Side-chain edits in a minibinder against an Asgard PadR protein

The target was a transcription regulator PadR N-terminal domain-containing protein from the Asgard group, or possibly one domain of it: MPDDKPNPGQQPKAMTRLVNKLTKEMLWMYILRLLQERPHYGYEIKELITKRFGFSPATVSGYAIIYRLIKDGLIEEQRKDDSPRKYYAITEKGSTAMSEAKSFLGKTMDMVFDQTS

The starting design was a 92-residue minibinder: GEERFLRRARPFLTDRQYRKVRRAVHRLMRIFHRHGHMSPEEEDEFLELAADDFAHIIFAEADDDSDEADEQQHANLSNVMTLFKELVEASQ

Here is the predicted structure of the unmutated complex.
């Protein structure tokens, strides 16, 4: 059995996977959160996620998720003017999806971590 | 130039997507040349504009909802953006 110890600052792989699953792989939730506050141009998304939520998505990943959300009806493209830039807003279906996600995650956290007797 | 970009991007695009990307690239490069030299911040903003246009084109016609199809469209967009960044950098 190796007796080497990990560096004191290293996270276990399970924690690294948890963080990735809840940030980069859940990018749609963070995008919807921003759009619940106000409509945004697509170019704003990467910077805002970094500043607000502390992780940096790749630009391509951001636009891939935006168009998946459009296809699912959770956000819509809005026309603001004759600008070549696209402007996105959350739909009622998107707001509902966020409420359902909150309920599901809340129940999951209770089931996994609640120590009530 | 633009013709080299289009030739290299072709394998990642359907016929319809390719025609739309060609039109988008003509439009984007007119904006680029009208602007002149771009700072690193301006180049980043320009590349974001392009990513938005190309993502619209690549994802608008995807009918398959599978995880495999989504990964392929993401990869296609990533490859096109890599080539477009090379075009922009070579054009400065």
């Amino acid at each position: 059995m190796p007796d080497d110890k990990p560096n004191p600052g290293q996270q276990p792989k399970a924690m690294t996977r948890l963080v990735n699953k809840l940030t980069k792989e859940m990018l749609w939730m963070y995008i919807l959160r921003l759009l619940q506050e106000r409509p945004h141009y697509g170019y704003e998304i990467k910077e805002l996620i970094t500043k607000r939520f502390g992780f940096s998505p790749a630009t391509v990943s951001g636009y891939a998720i935006i168009y998946r959300l459009i296809k699912d009806g959770l956000i819509e493209e809005q026309r603001k003017d004759d600008s070549p830039r696209k402007y996105y807003a959350i739909t009622e279906k998107g707001s509902t999806a966020m409420s359902e996600a909150k309920s599901f995650l809340g129940k999951t956290m209770d089931m996994v971590f609640d120590q009530t007797s | 130039g633009e013709e080299r970009f289009l030739r290299r991007a072709r394998p990642f695009l359907t016929d319809r997507q390719y025609r739309k990307v060609r039109r988008a690239v003509h439009r984007l490069m007119r904006i680029f040349h009208r602007h002149g030299h771009m700072s690193p911040e301006e180049e980043d903003e320009f590349l974001e504009l392009a990513a938005d246009d190309f993502a619209h084109i690549i994802f608008a016609e995807a009918d398959d909802d599978s995880d495999e199809a989504d990964e392929q469209q993401h990869a296609n967009l990533s490859n096109v953006m890599t080539l477009f960044k090379e075009l922009v950098e070579a054009s400065q």

All structures and binding outcomes described here were computed predictions, not laboratory measurements.

The site centred on a helical stretch of the target, running from Thr59, Val60 and Ser61 through Tyr63, Ala64 and Tyr67 to the positively charged Arg68 and Lys71. Target Tyr43 and a loop bearing Lys86 lay alongside. The binder faced this surface with helix 3, helix 4 and the loop between them. Each variant was made from the best design so far, called the template, and compared with it.

The first variant combined Ala51Asn, His56Val and Asp70Tyr, and was predicted to be a far poorer binder than the template. In helix 3, Ala51 had rested on target Tyr63 and His56 on target Tyr67 and Lys86, while Asp70 in helix 4 had formed a salt bridge with target Arg68. The variant could not be placed reliably on the target, and no single edit could be blamed.

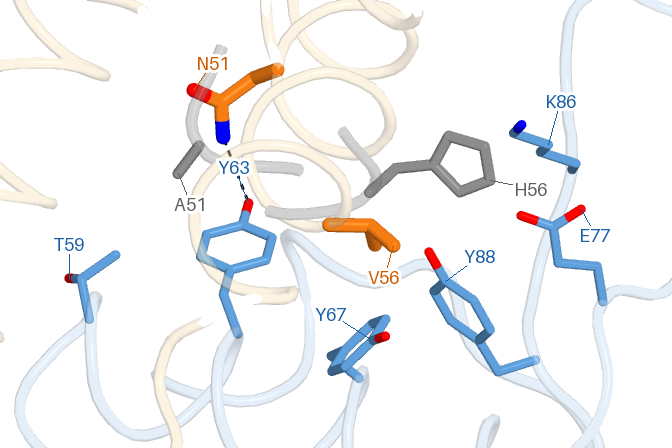
Binder edits His56Val and Ala51Asn near target Tyr63, Tyr67 and Lys86, with old side chains gray, new ones orange and target residues blue. The close-ups each come from a single predicted structure, whose polar contacts are dashed; the text goes by what most predictions agree on, which may be fewer bonds.

Once Glu48Ala was introduced in helix 3, the predicted interaction weakened. The glutamate had lain against target Tyr43 and Thr59 and hydrogen-bonded to Thr59 and Tyr63. No dependable pose emerged with alanine, whose methyl group presumably lacked both the reach and the polarity needed there.

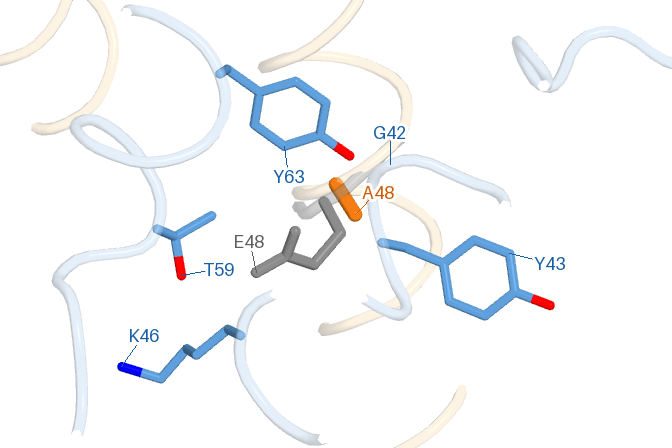
Binder edit Glu48Ala beside target Tyr43, Thr59 and Tyr63.

With Asp70Ser, recognition of the target was expected to continue essentially unaltered, and the template stayed. Serine gave up the salt bridge and only grazed target Arg68. That charge pair probably contributed little, as is common where water competes for both partners.

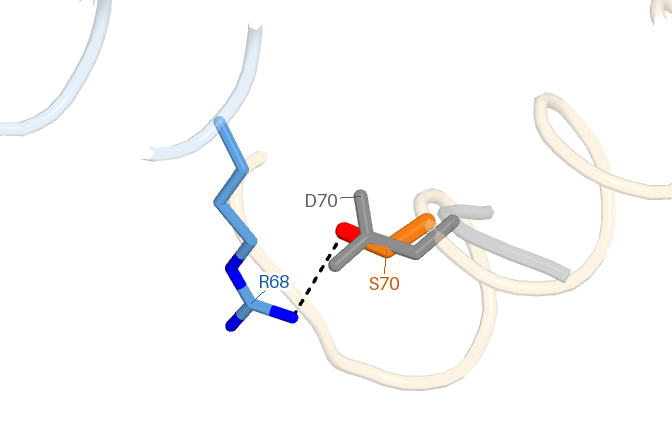
Binder edit Asp70Ser beside target Arg68.

After Asp70Phe, the binder was predicted to hold the target more tightly, and this variant became the template. The ring lay against target Ala64 and Ile65 as well as Arg68, although binder Leu49 lost contact with target Arg85. Covering this nonpolar patch appeared to be worth more than pairing with the arginine's charge.

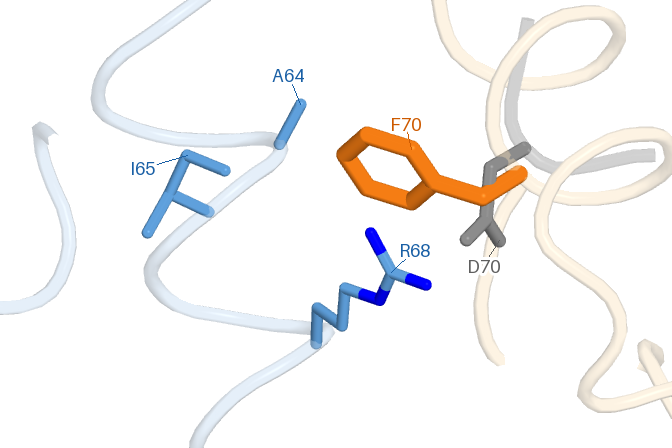
Binder edit Asp70Phe with target Ala64, Ile65 and Arg68.

Phe59Leu, Asp64Glu and Asp67Glu together gave a poorer predicted binder than the template. In helix 3, Leu59 kept the phenylalanine's contact with target Ala64 but lost Tyr67. Binder residue 64, in the loop, only brushed target Lys71 in either form, and Glu67 in helix 4 dropped the aspartate's salt bridge to target Arg68. Either loss could have mattered.

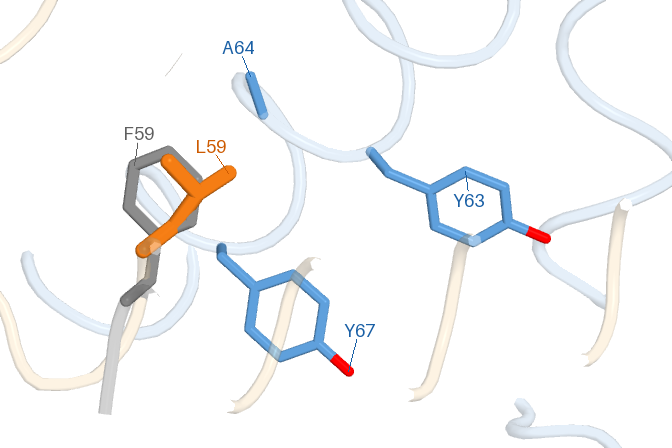
Binder edit Phe59Leu with target Tyr63, Ala64 and Tyr67.

Once Phe70Leu was introduced, the modelled interaction weakened. Leucine touched target Arg68 and Lys71 but left Ala64 and Ile65, while binder Asp52 and His56 traded contacts with target Tyr67 for contacts with Lys86. Being hydrophobic was apparently not enough; the broader ring seemed necessary to cover the patch.

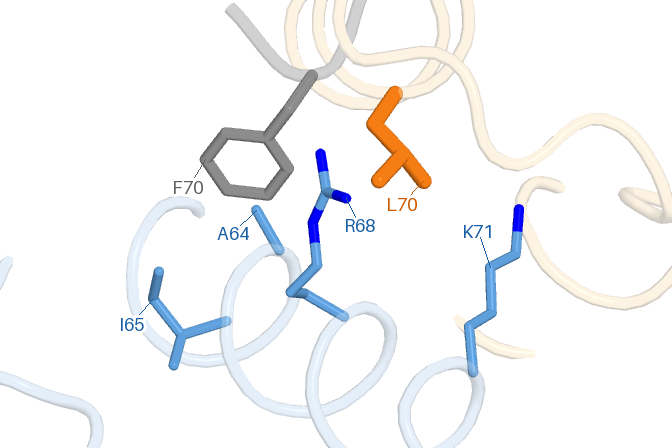
Binder edit Phe70Leu with target Ala64, Ile65, Arg68 and Lys71.

With Ala51Lys, Ala62Met and Ser78Gly, recognition was expected to deteriorate sharply. Binder Ala51 had touched target Tyr63, the loop backbone at Ala62 had hydrogen-bonded to target Lys71, and Ser78 in helix 4 had skimmed target Val60. No trustworthy pose remained. Lysine may have crowded the interface, or glycine may have loosened its helix, but the edits were not tested separately.

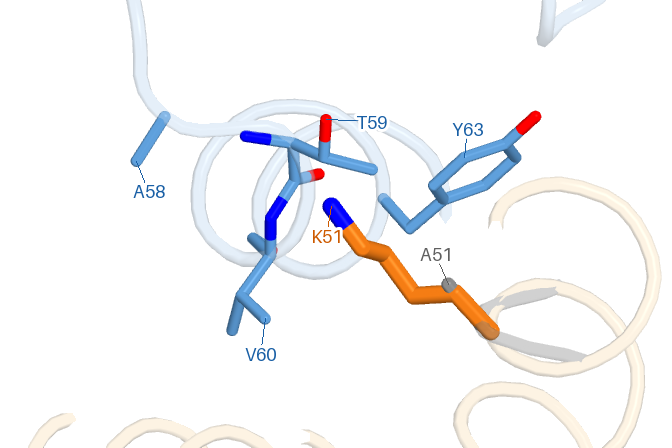
Binder edit Ala51Lys, laid onto the template's pose, near target Thr59, Val60 and Tyr63.

After Phe59Ile, the binder's computed hold tightened, and the edit was carried forward. Isoleucine kept contact with target Ala64 and Tyr67, and its backbone gained a hydrogen bond to target Lys71. Binder Ala60 now met target Tyr67 and the backbone of Asp65 bonded to target Arg68, though Asp52 lost its bond to target Tyr88. The compact, beta-branched side chain may have let this end of helix 3 settle closer.

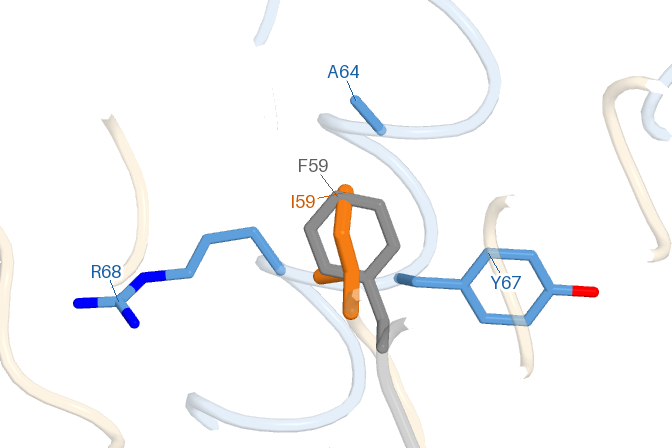
Binder edit Phe59Ile with target Ala64, Tyr67 and Arg68.

Glu48His, Asp65Gln and Leu77Val together gave a better predicted binder, and all three entered the template. His48 kept the hydrogen bond to target Tyr63, lost the one to Thr59, and packed against both of them and Tyr43. In the loop, Gln65 simply leaned on target Lys71, giving up a salt bridge there and the backbone bond to Arg68. Val77 in helix 4 retained target Val60 but not Ala64. Elsewhere, binder Ala51 gained target Val60, Ile59 left target Tyr67, and the backbone bonds to target Lys71 disappeared. These mixed changes did not single out a cause.

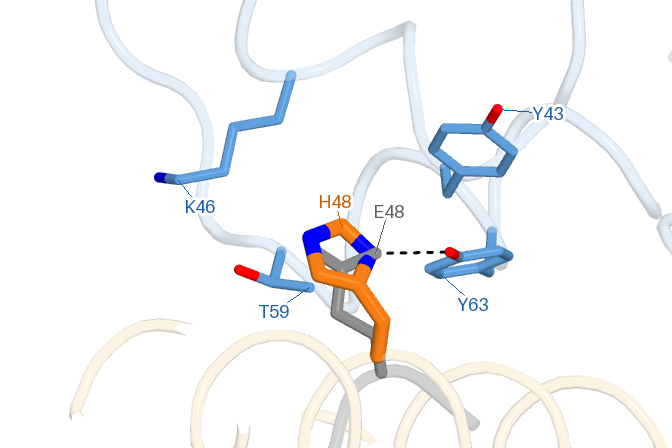
Binder edit Glu48His with target Tyr43, Thr59 and Tyr63.

Once His48Tyr was introduced, the predicted interaction weakened greatly. Tyrosine reached further, touching target Gly42 and Lys46 and bonding to the Gly42 backbone, and binder Asp44 picked up target Tyr43 and Lys46. However, the hydrogen bond to target Tyr63 vanished, as did the contact between binder Ala51 and target Val60. The additions at the edge apparently could not repay losses nearer the centre.

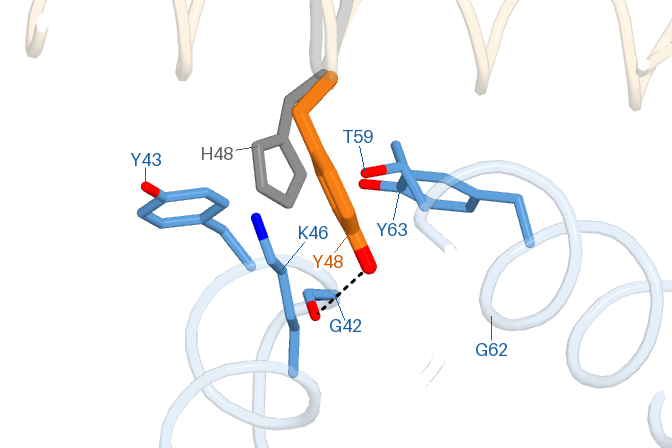
Binder edit His48Tyr with target Gly42, Tyr43, Lys46 and Tyr63.

With Ala51Tyr, His56Asn and Asp67Glu, recognition was expected to deteriorate severely. Binder Ala51 had nestled among target Thr59, Val60 and Tyr63, with His56 on target Tyr67 and Asp67 paired with target Arg68. The variant's placement was uncertain. Every replacement of Ala51 had fared badly, suggesting limited room, although each came with other edits.

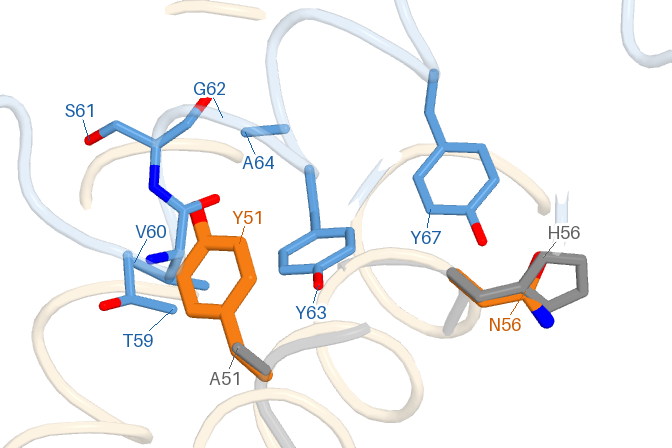
Binder edits Ala51Tyr and His56Asn, laid onto the template's pose, near target Val60, Tyr63 and Tyr67.

After Ala55Lys, the binder was predicted to hold on far more loosely than the template. This helix 3 alanine had sat against target Tyr63 and Tyr67, and no convincing complex formed with lysine. A long, charged side chain probably found neither space nor a compensating charge beside those rings.

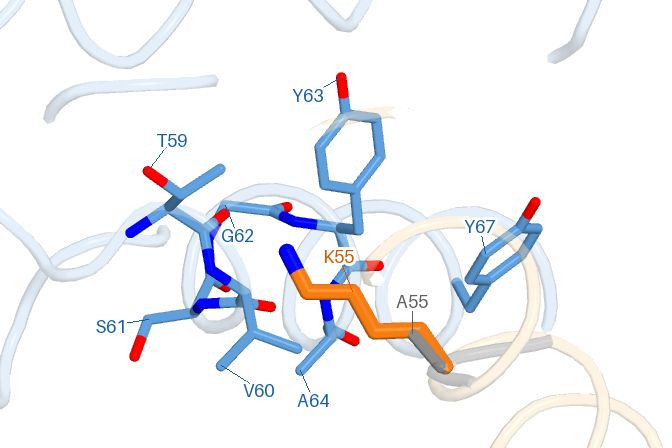
Binder edit Ala55Lys, laid onto the template's pose, near target Tyr63, Ala64 and Tyr67.

Asp67Ala gave a binder predicted to be on par with the template, and was not kept. The salt bridge to target Arg68 dwindled to a glancing touch, while binder Ser66 gained a backbone hydrogen bond to that arginine. Either the new bond compensated or, as at binder position 70, the charge pair had been worth little.

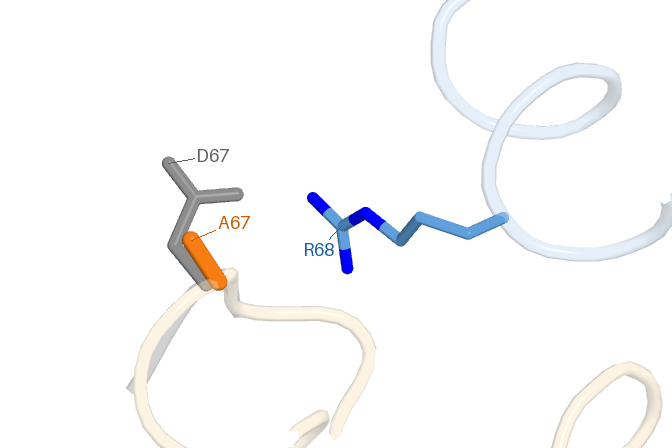
Binder edit Asp67Ala beside target Arg68.

Once Ala55Leu was introduced, the computed interaction weakened drastically. Leucine still touched target Tyr63 and Tyr67 and added Ala64. Yet binder Ala51 and Asp52 both came away from target Tyr63, and Asp52 lost its hydrogen bond to target Tyr67. Even without a charge, extra bulk seemed to wedge the helices apart.

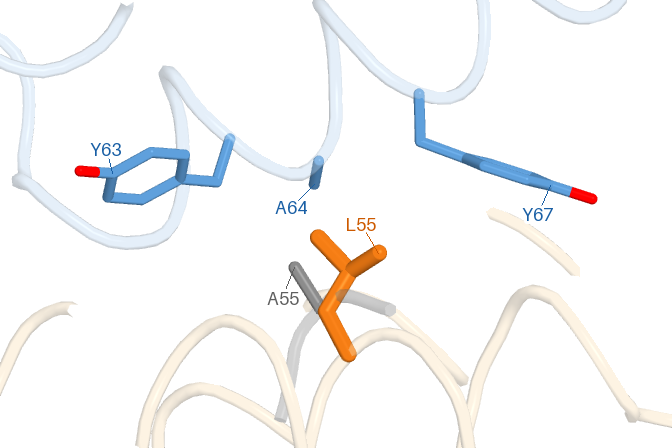
Binder edit Ala55Leu with target Tyr63, Ala64 and Tyr67.

With Asp52Phe, Ala55Tyr and Ser78Tyr, recognition was expected to fall steeply. Phe52 stayed on target Tyr63 but forfeited the aspartate's hydrogen bond to Tyr67 and salt bridge to Lys86. Binder Tyr55 touched the same tyrosines as alanine had, and Tyr78 reached target Ala58. Target Tyr67 lost binder His56 while gaining Ile59 and Gln65, the latter leaving target Lys71. Crowding at position 55 and lost polar contacts at 52 were both plausible causes.

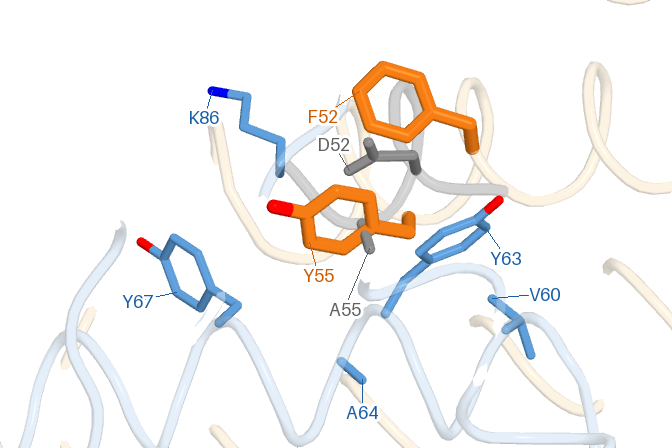
Binder edits Ala55Tyr and Asp52Phe with target Tyr63, Tyr67 and Lys86.

After His74Ile in helix 4, the modelled grip was looser than the template's. Histidine had touched target Ser61 and Ala64 and hydrogen-bonded to the serine. Isoleucine kept only Ala64, and binder Ala51 slipped off target Val60. The serine's hydroxyl probably favored a polar partner.

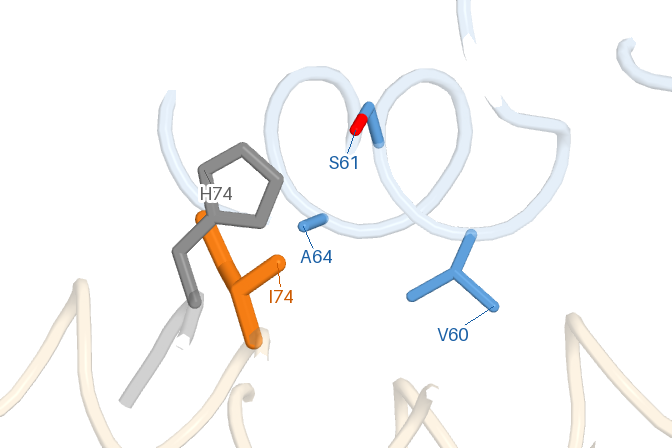
Binder edit His74Ile with target Val60, Ser61 and Ala64.

His48Met gave a far poorer predicted binder than the template. Methionine remained against target Tyr43 and Thr59 but neither touched nor bonded to Tyr63. This supported the inference that the Tyr63 hydrogen bond, which both glutamate and histidine supplied, mattered at this position.

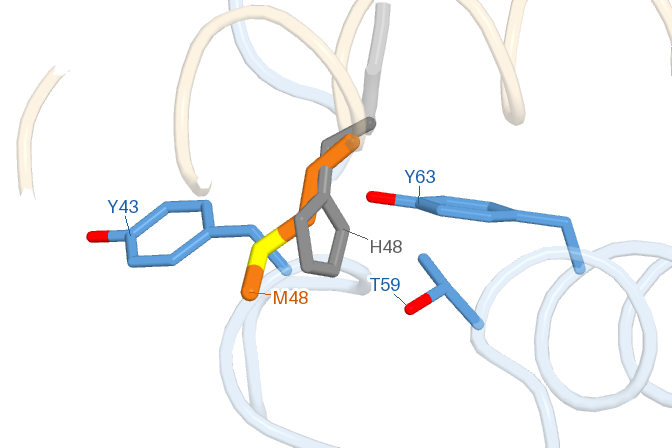
Binder edit His48Met with target Tyr43, Thr59 and Tyr63.

Once His48Trp, Ala55Ile and Ile59Met were introduced, the predicted interaction weakened greatly. Trp48 spread to target Gly42 and Lys46 without bonding to Tyr63, while Ile55 and Met59 kept their predecessors' partners. The binder shifted, bringing its Asp44 and Glu45 onto target Tyr43 and drawing its Ala51, His56 and Phe70 off target Val60, Tyr67 and Ile65, respectively. This echoed the earlier enlargements at positions 48 and 55, without isolating either.

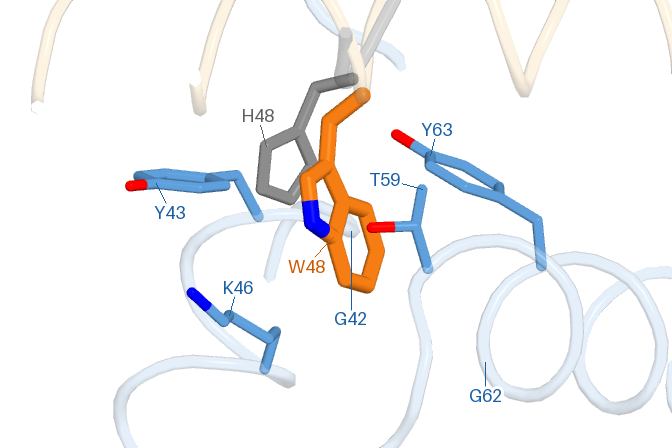
Binder edit His48Trp with target Gly42, Tyr43, Lys46 and Tyr63.

The best design overall carried Glu48His, Phe59Ile, Asp65Gln, Asp70Phe and Leu77Val. It had a confidently modelled interface and was predicted to bind far better than the start.

Its sequence was: GEERFLRRARPFLTDRQYRKVRRAVHRLMRIFHRHGHMSPEEEDEFLHLAADDFAHIIIAEADDQSDEAFEQQHANVSNVMTLFKELVEASQ

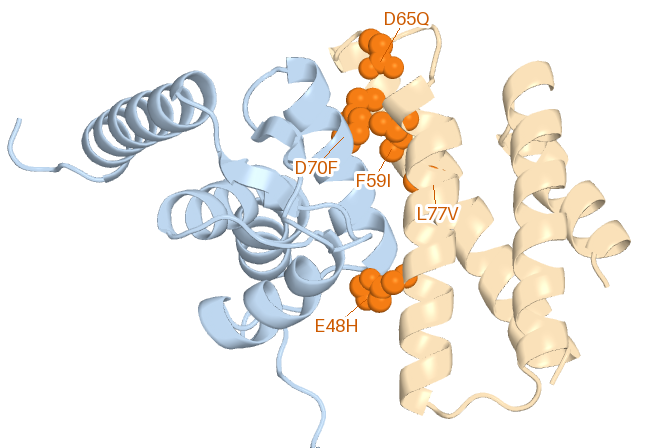
The whole final complex, with the target pale blue, the binder pale orange and side chains that differ from the start as orange spheres.

On binder helix 3, the predictions favored a close fit against target Tyr63 and Tyr67. That meant a side chain at position 48 able to hydrogen-bond to Tyr63, histidine in the best design, along with alanine at 55, probably alanine at 51, and isoleucine at 59 beside target Ala64. Binder Asp52 and His56 also engaged this surface, though neither was tested alone. On helix 4, the predictions favored phenylalanine at 70 over target Ala64 and Ile65, and histidine at 74 bonding to target Ser61, with Val77 and Met81 covering target Val60.

Individual salt bridges to target Arg68 appeared dispensable. The changes to avoid, according to the predictions, were added bulk at binder position 55 and replacements at 48 or 74 that gave up the hydrogen bonds to target Tyr63 or Ser61, even when the new side chain touched more of the target.